# Changing a nanobody against toxin HicA

Target, toxin HicA: MDKKEIINKLTNNNKNIKYSYFCNIIESFGFVCKRQRGSHRIYSRIGISELINIQNVNGEVKPYQVKQFLYLVNKYNLEE

Starting nanobody, numbered sequentially: DVQLVESGGGLVQPGGSLRLSCAASGDISNTINTGWYRQAPGKQRELVATIFKDGYTSYADSVKGRFTISRDNAKNTVYLQMNSLRPEDTAVYYCNALIILSDDSVRDYWGQGTLVTVSS

Predicted starting complex, target first:
Amino acid sequence: MDKKEIINKLTNNNKNIKYSYFCNIIESFGFVCKRQRGSHRIYSRIGISELINIQNVNGEVKPYQVKQFLYLVNKYNLEE
Amino acid sequence: DVQLVESGGGLVQPGGSLRLSCAASGDISNTINTGWYRQAPGKQRELVATIFKDGYTSYADSVKGRFTISRDNAKNTVYLQMNSLRPEDTAVYYCNALIILSDDSVRDYWGQGTLVTVSS
Repeated sequence: MDKKEIINKLTNNNKNIKYSYFCNIIESFGFVCKRQRGSHRIYSRIGISELINIQNVNGEVKPYQVKQFLYLVNKYNLEE
Repeated sequence: DVQLVESGGGLVQPGGSLRLSCAASGDISNTINTGWYRQAPGKQRELVATIFKDGYTSYADSVKGRFTISRDNAKNTVYLQMNSLRPEDTAVYYCNALIILSDDSVRDYWGQGTLVTVSS
């Protein structure tokens, strides 16, 4: 699935997003899991100073975590 | 709207300690994370420490074991305790917060910065 299609889908619906699916998306955008501790993963990417914190909540991620990712995609033009 | 105000910077000798404060005001109920960045003269701004909404903290390798980020929700203030300071820690330190606003937009906010100078 191309990056622009993924971003469009997440922009239109950030609810009920499966944790494993969302982690795979983040990784496909070049983020690397820096640390995993309990229900949390911390992702980083070369050239991006900000970190992404993803928490597994009953197999899903919270909408604000999707917004966090989309913010960085827009700021750094990652869908290009 | 949101304001971040840093304080606590100053001149300190190597091995000394300082505590920076970042006081937040405005609509901060949906803060995703708050972090400390620093920028030394002629260098790029770098992330030093972050505290996330759920309380998880992360640090740059260069400061692990020496710096501690913490949060006081009653005062809407995030702290950076800096111990065992080195000349390399000399920089302007900036507070940054990523916030979901009431219109559901996401925006980051920056303080004005506070200068930390570590020299003998």

Every structure here is modelled, so read each binding outcome as a prediction, not a measurement.

## Round 1

Problem: Binder Tyr56 hydrogen-bonds to target Arg35 and rests against target Ile42; Asn33 grazes target Gln68, and Tyr59 has no steady contact. How would you describe the impact of Asn33Asp/Tyr56Leu/Tyr59Phe on binding?

Solution: Strongly negative, the model predicts, so the starting design remains the parent sequence. No reliable pose emerges. Losing the ring at 56 may matter, but no change is tested alone.

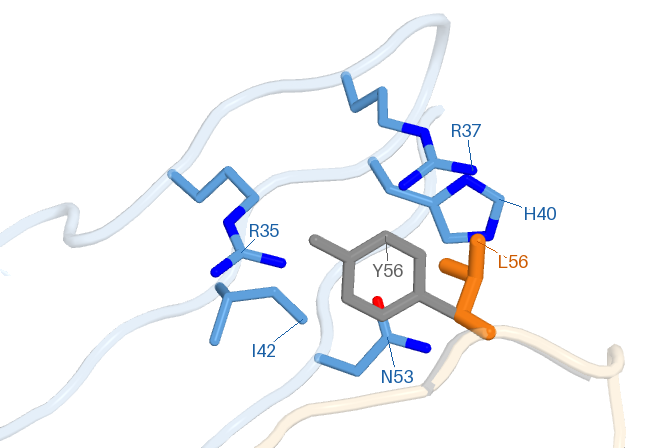
Tyr56Leu laid onto the parent's pose, with the old side chain gray, the new one orange, and target residues including Arg35 and Ile42 blue. Each close-up shows one of several predicted models, with close polar atoms joined by dashes; a bond that most other predictions lack is treated as absent in the text.

## Round 2

Problem: Binder Asp104 holds target Lys67 through a salt bridge and a backbone hydrogen bond; Tyr56 meets target Arg35 and Ile42. Is Tyr56Phe/Asp104Ile predicted to be the better binder?

Solution: No, predicted far worse, with no dependable pose. Removing a hydroxyl and a carboxylate may leave the target's positive side chains without partners.

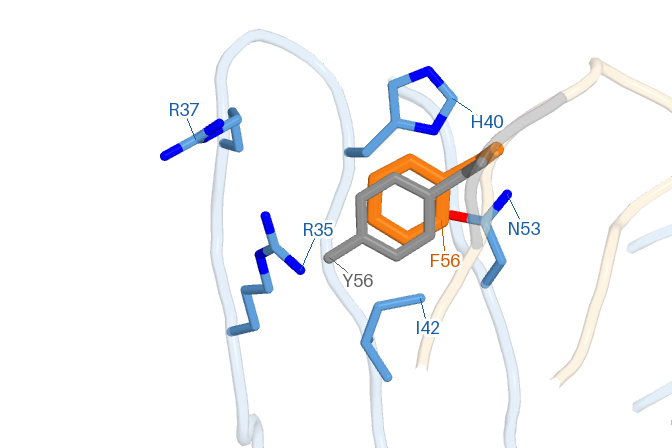
Tyr56Phe near target Arg35, His40 and Ile42.

## Round 3

Problem: Binder Lys53 lies against target Tyr64, and Val106 against target Lys67 and Tyr71. What would you expect from Lys53Ile/Val106Ile?

Solution: Expect weaker binding. The variant's placement is uncertain, so contacts cannot explain the decline.

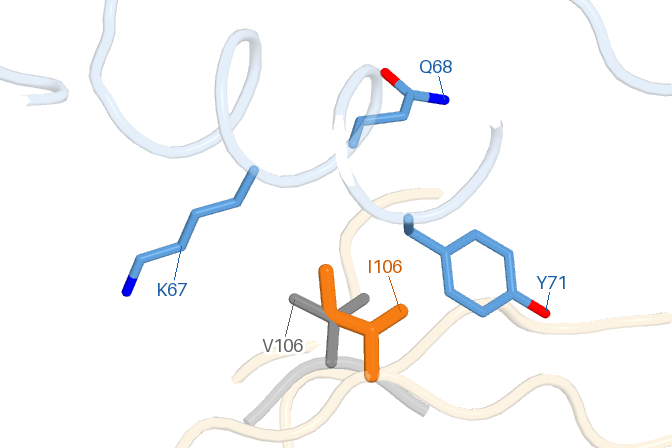
Val106Ile near target Lys67, Gln68 and Tyr71.

## Round 4

Problem: Binder Leu98 touches target Tyr71, while Asp104 pairs with target Lys67. Predict the effect of Leu98Val/Asp104Tyr on complex formation.

Solution: It is predicted to be strongly disfavoured, and no clear pose forms. Valine's shorter reach and the missing charge at 104 are both plausible costs.

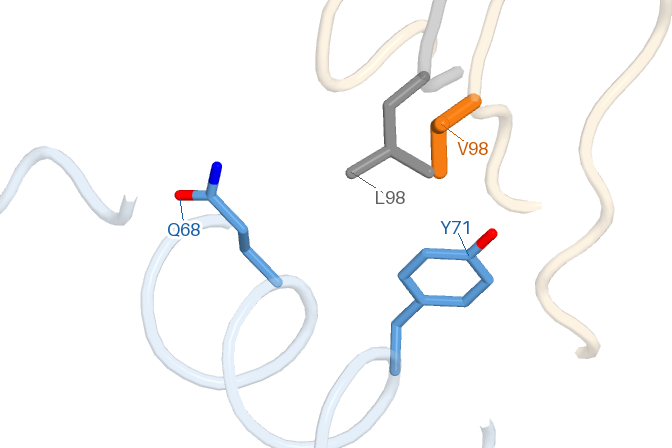
Leu98Val near target Gln68 and Tyr71.

## Round 5

Problem: Binder Phe52 leans on target Asn53, and Lys53 on target Tyr64. Is Phe52His/Lys53Tyr likely to strengthen binding?

Solution: No, predicted binding is much weaker, and the pose is unresolved. This stretch of CDR2 may object to a more polar ring at 52 or a bulky, uncharged one at 53.

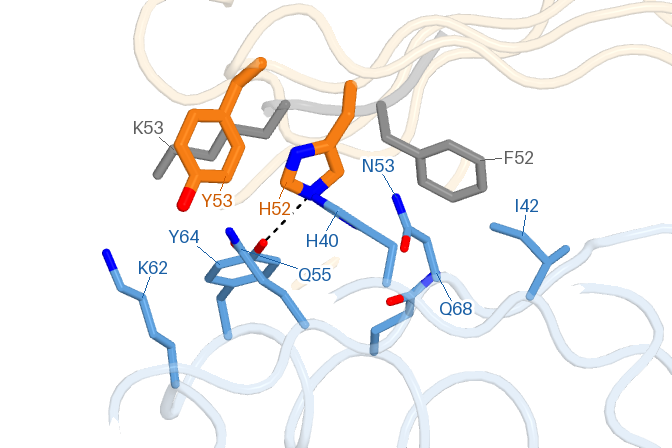
Phe52His/Lys53Tyr near target Asn53 and Tyr64.

## Round 6

Problem: Binder Phe52 contacts target Asn53, while Tyr56 reaches target Arg35 and Ile42. True or false: Phe52Trp/Tyr56Phe would boost affinity.

Solution: True, predicted affinity rises, and this becomes the parent sequence. Trp52 spreads across target Ile42, Leu51 and Asn53 and hydrogen-bonds to target Gln68. Phe56 gives up the Arg35 bond and sits against target His40 and Ile42. The indole's broad face and NH donor probably help offset losses elsewhere, including the hydrogen bonds from Asp54 to target Asn53 and from Asp104 to target Lys67.

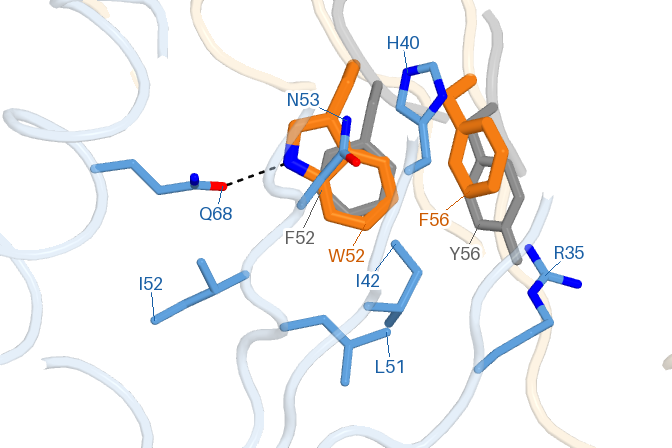
Phe52Trp/Tyr56Phe near target His40, Ile42, Leu51 and Gln68.

## Round 7

Problem: In the binder's CDR3, Leu98 touches target Tyr71, Ile100 touches target Tyr64 and Lys67, and Asp104 pairs with that lysine. How would Leu98Trp/Ile100Trp/Asp104Trp affect binding?

Solution: Very negatively, by prediction, with no credible pose. Three indoles may crowd the target's helix, and none can form a salt bridge.

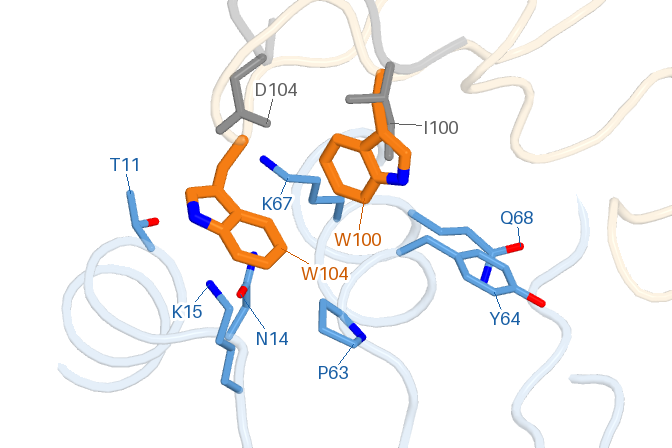
Ile100Trp/Asp104Trp laid onto the parent's pose near target Tyr64 and Lys67.

## Round 8

Problem: Binder Trp52 engages target Ile42, Leu51, Asn53 and Gln68; Ser58 only brushes the first two. Is Trp52Phe/Ser58Ala predicted to bind better?

Solution: No, predicted worse. Phe52 keeps only target Asn53, and Ala58 skims target Leu51. Although Asp54 regains its bond to target Asn53, the smaller ring's lost contacts probably cost more.

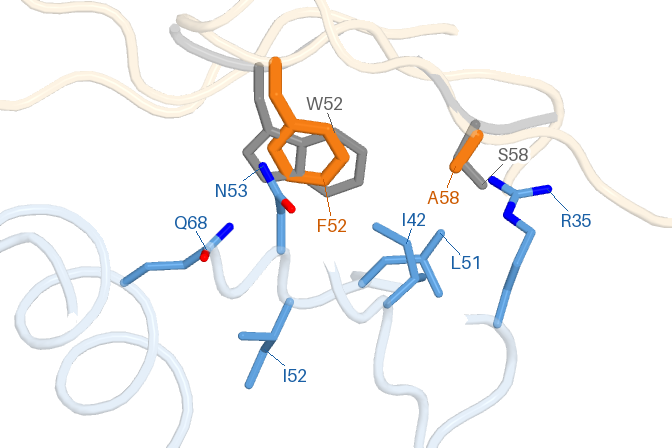
Trp52Phe/Ser58Ala near target Ile42, Leu51 and Asn53.

## Round 9

Problem: Binder Ile32 rests on target Tyr64 and Gln68, Asp54 hydrogen-bonds to target His40, and Leu98 meets target Tyr71. What would you expect from Ile32Leu/Asp54Leu/Leu98Arg?

Solution: Expect much weaker binding. No pose is convincing. Leucine cannot replace aspartate's hydrogen bond, and arginine may be unwelcome beside a target helix bearing lysines.

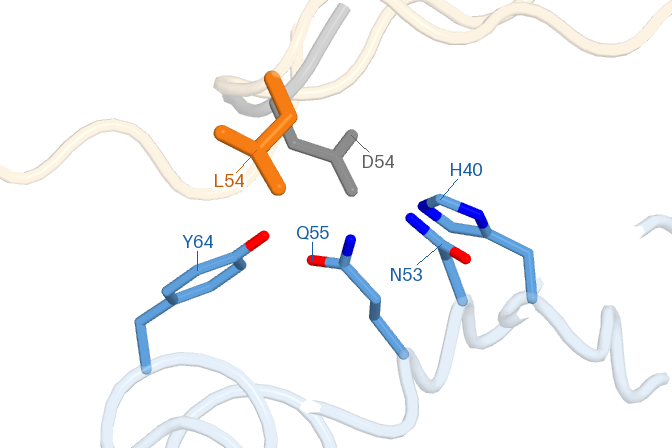
Asp54Leu laid onto the parent's pose near target His40 and Asn53.

## Round 10

Problem: Binder Asp54 bonds to target His40. Asp108, though near the like charge of target Glu50, forms a salt bridge with target Lys75 and both touches and hydrogen-bonds to target Tyr71. Predict how Asp54Ser/Asp108Val affects complex formation.

Solution: It is predicted to be heavily disfavoured, without a settled pose. Removing both carboxylates probably loosens polar anchors in CDR2 and CDR3 together.

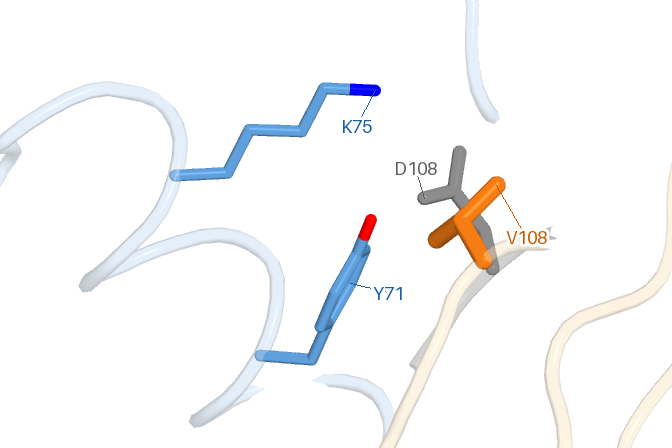
Asp108Val laid onto the parent's pose near target Tyr71 and Lys75.

## Round 11

Problem: Binder Ile32 contacts target Tyr64 and Gln68, Val106 contacts target Lys67 and Tyr71, and Thr57 has no regular partner. Is Ile32Met/Thr57Trp/Val106Lys likely to strengthen binding?

Solution: No, modelled binding weakens greatly, and placement is unreliable. Repulsion between Lys106 and target Lys67 is one possible cause.

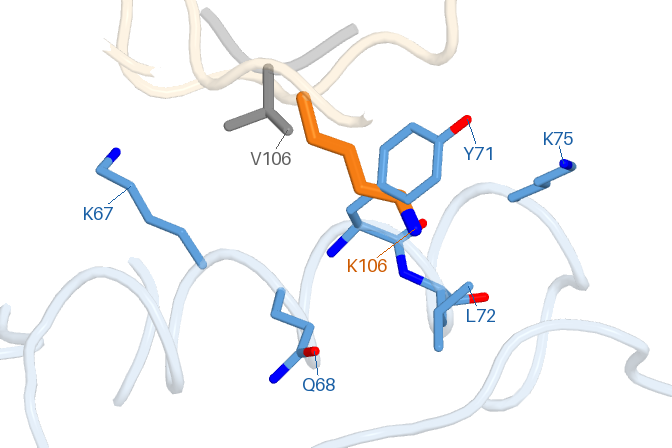
Val106Lys laid onto the parent's pose near target Lys67 and Tyr71.

## Round 12

Problem: Binder Ile32 meets target Tyr64 and Gln68, Asp54 meets target His40, and Leu98 meets target Tyr71. True or false: Ile32Phe/Asp54Tyr/Leu98Trp would boost affinity.

Solution: False; predicted affinity drops steeply, with no trustworthy pose. These positions already touch the target and may lack room for rings.

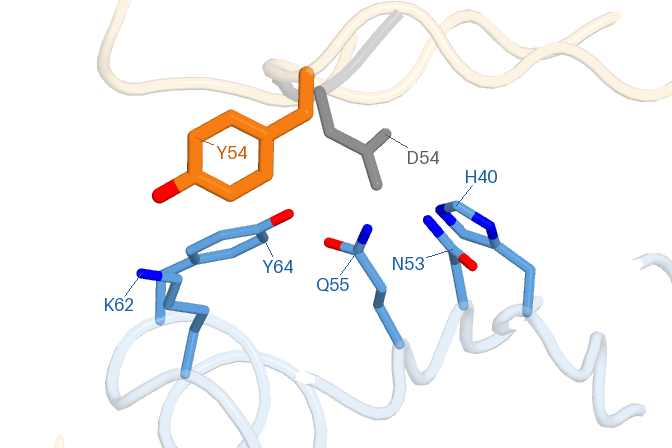
Asp54Tyr laid onto the parent's pose near target His40, Asn53 and Tyr64.

## Round 13

Problem: Binder Asp108 engages target Tyr71 and Lys75, while Ile28 makes no lasting contact. How would you describe the impact of Ile28Thr/Asp108Glu?

Solution: Positive, the model predicts, and both changes join the parent sequence. Glu108 keeps the hydrogen bond and salt bridge, stays near target Glu50, and stops packing against target Tyr71. Thr28 finds no steady partner, while Asp104 recovers its backbone bond to target Lys67. Glutamate's extra reach may let CDR3 sit more comfortably, though Thr28 could contribute indirectly.

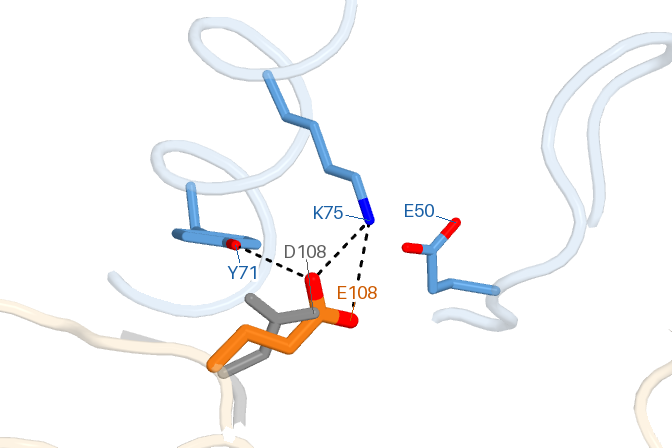
Asp108Glu near target Glu50, Tyr71 and Lys75.

## Round 14

Problem: Binder Asp54 now hydrogen-bonds to target His40 and Asn53; Ser58 grazes target Arg35, Ile42 and Leu51. Is Asp54Phe/Ser58Leu predicted to be the better binder?

Solution: No, predicted far worse, with the pose undetermined. Phenylalanine's ring cannot make those bonds, and repeated losses when Asp54 is replaced suggest they matter.

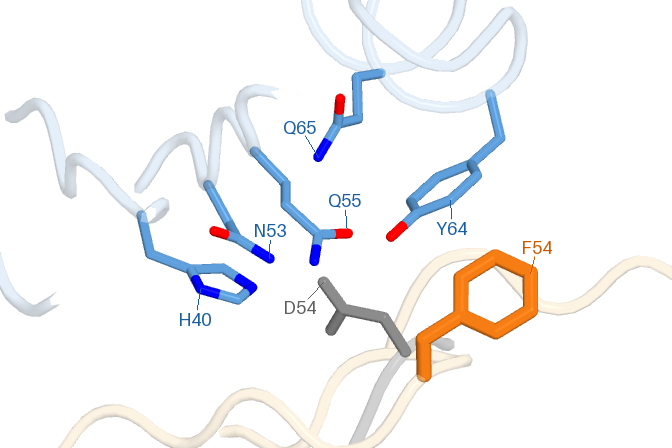
Asp54Phe laid onto the parent's pose near target His40 and Asn53.

## Round 15

Problem: Binder Ile32 sits against target Tyr64 and Gln68, and Asp104 grips target Lys67. What would you expect from Ile32Trp/Asp104Glu?

Solution: Expect far weaker binding. The model cannot place the variant confidently. Since charge is preserved, bulk at 32 or extra length at 104 may be responsible.

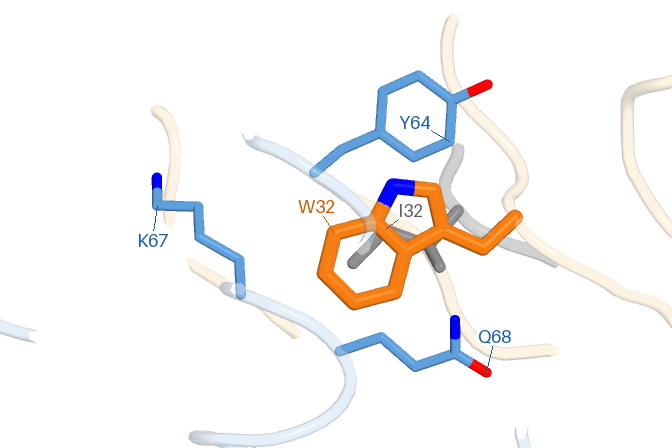
Ile32Trp near target Tyr64, Lys67 and Gln68.

## Round 16

Problem: Binder Trp52 covers target Ile42, Leu51 and Asn53 and bonds to target Gln68, which Asn33 brushes; Lys53 touches target Tyr64. Predict the effect of Asn33Ser/Trp52Tyr/Lys53Met on complex formation.

Solution: It is predicted to be disfavoured. Ser33 has no steady contact, Met53 still meets target Tyr64, and Tyr52 retains only target Asn53. As with phenylalanine, a single ring seems too small to span this patch.

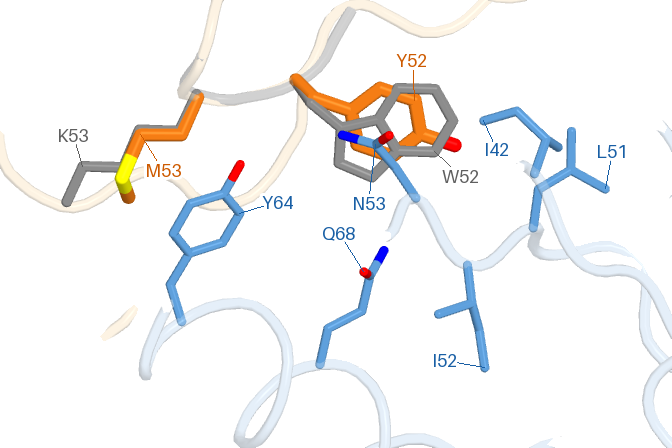
Trp52Tyr/Lys53Met near target Asn53, Tyr64 and Gln68.

## Round 17

Problem: Binder Lys53 lies on target Tyr64; Ser58 skims target Arg35, Ile42 and Leu51; Ser102 has no consistent contact. Is Lys53Arg/Ser58Ala/Ser102Pro likely to strengthen binding?

Solution: Yes, binding is predicted to strengthen, and all three changes enter the parent sequence. Arg53 stays on target Tyr64, Ala58 grazes target Arg35 and Leu51, Pro102 has no steady partner, and Trp52 gains contact with target Ile52. Arginine's flat guanidinium may suit the tyrosine ring, and proline may stiffen CDR3, but the credit cannot be divided.

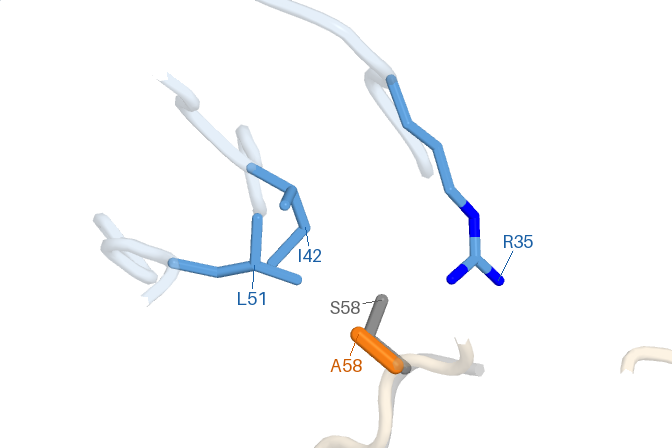
Ser58Ala near target Arg35, Ile42 and Leu51.

## Round 18

Problem: Binder Val106 touches target Lys67 and Tyr71; Glu108 bonds to target Tyr71 and Lys75. True or false: Val106Ile/Glu108Asp would boost affinity.

Solution: False; predicted affinity falls sharply. Both new residues keep those partners, but Ile100 loses target Tyr64 and Asp104 loses its backbone bond to target Lys67. A larger side chain combined with a shorter acid may displace the neighbouring stretch of CDR3.

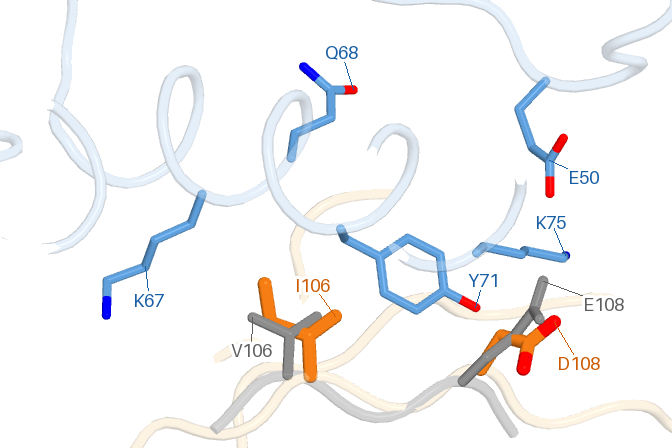
Val106Ile/Glu108Asp near target Lys67, Tyr71 and Lys75.

## Round 19

Problem: Binder Arg53 rests on target Tyr64, and Phe56 on target His40, Ile42 and Asn53. How would you describe the impact of Arg53Trp/Phe56Leu?

Solution: Negative, by prediction. Both replacements keep those contacts, and Asp54 gains a hydrogen bond to target Tyr64. However, Trp52 loses target Ile42 and Ile100 loses target Tyr64, suggesting that the new shapes disturb the wider fit.

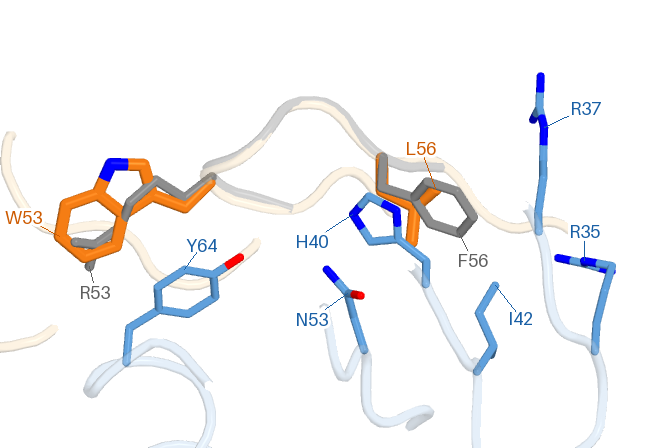
Arg53Trp/Phe56Leu near target His40, Ile42 and Tyr64.

## The final design

The best design comes from round 17 and is predicted to bind far better than the start. It carries Ile28Thr/Phe52Trp/Lys53Arg/Tyr56Phe/Ser58Ala/Ser102Pro/Asp108Glu.

Final sequence: DVQLVESGGGLVQPGGSLRLSCAASGDTSNTINTGWYRQAPGKQRELVATIWRDGFTAYADSVKGRFTISRDNAKNTVYLQMNSLRPEDTAVYYCNALIILPDDSVREYWGQGTLVTVSS

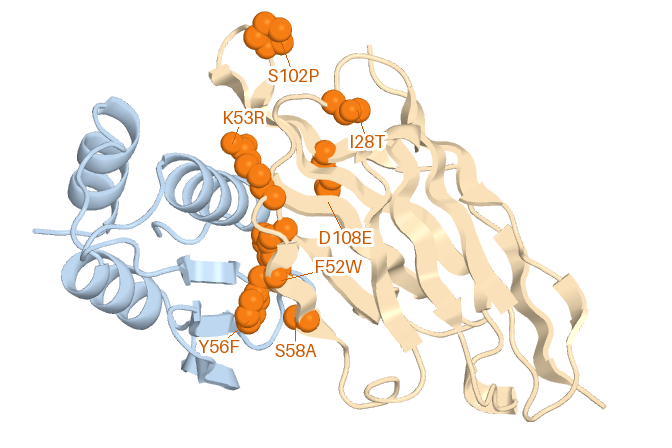
The final complex, with the target pale blue, the binder pale orange, and side chains that differ from the start as orange spheres.

## What HicA wants from a binder

Against the target's strands and adjoining loop, the predictions favour tryptophan at binder position 52, broad enough to cover target Ile42 and Leu51 through Asn53 while bonding to Gln68 on the helix. Beside it, they favour aromatic Phe56 and the hydrogen bonds of Asp54 to target His40 and Asn53.

Along the target's helix, from Tyr64 to Tyr71, they favour modest aliphatic side chains at binder Ile32, Leu98, Ile100 and Val106, with Arg53 against target Tyr64. Acids answer the target's lysines: Asp104 for Lys67 and Glu108 for Lys75.

The predictions discourage removing these acids, shrinking Trp52, or putting large rings or positive charges at the aliphatic positions. Because changes always come in groups, each single-position preference remains an inference.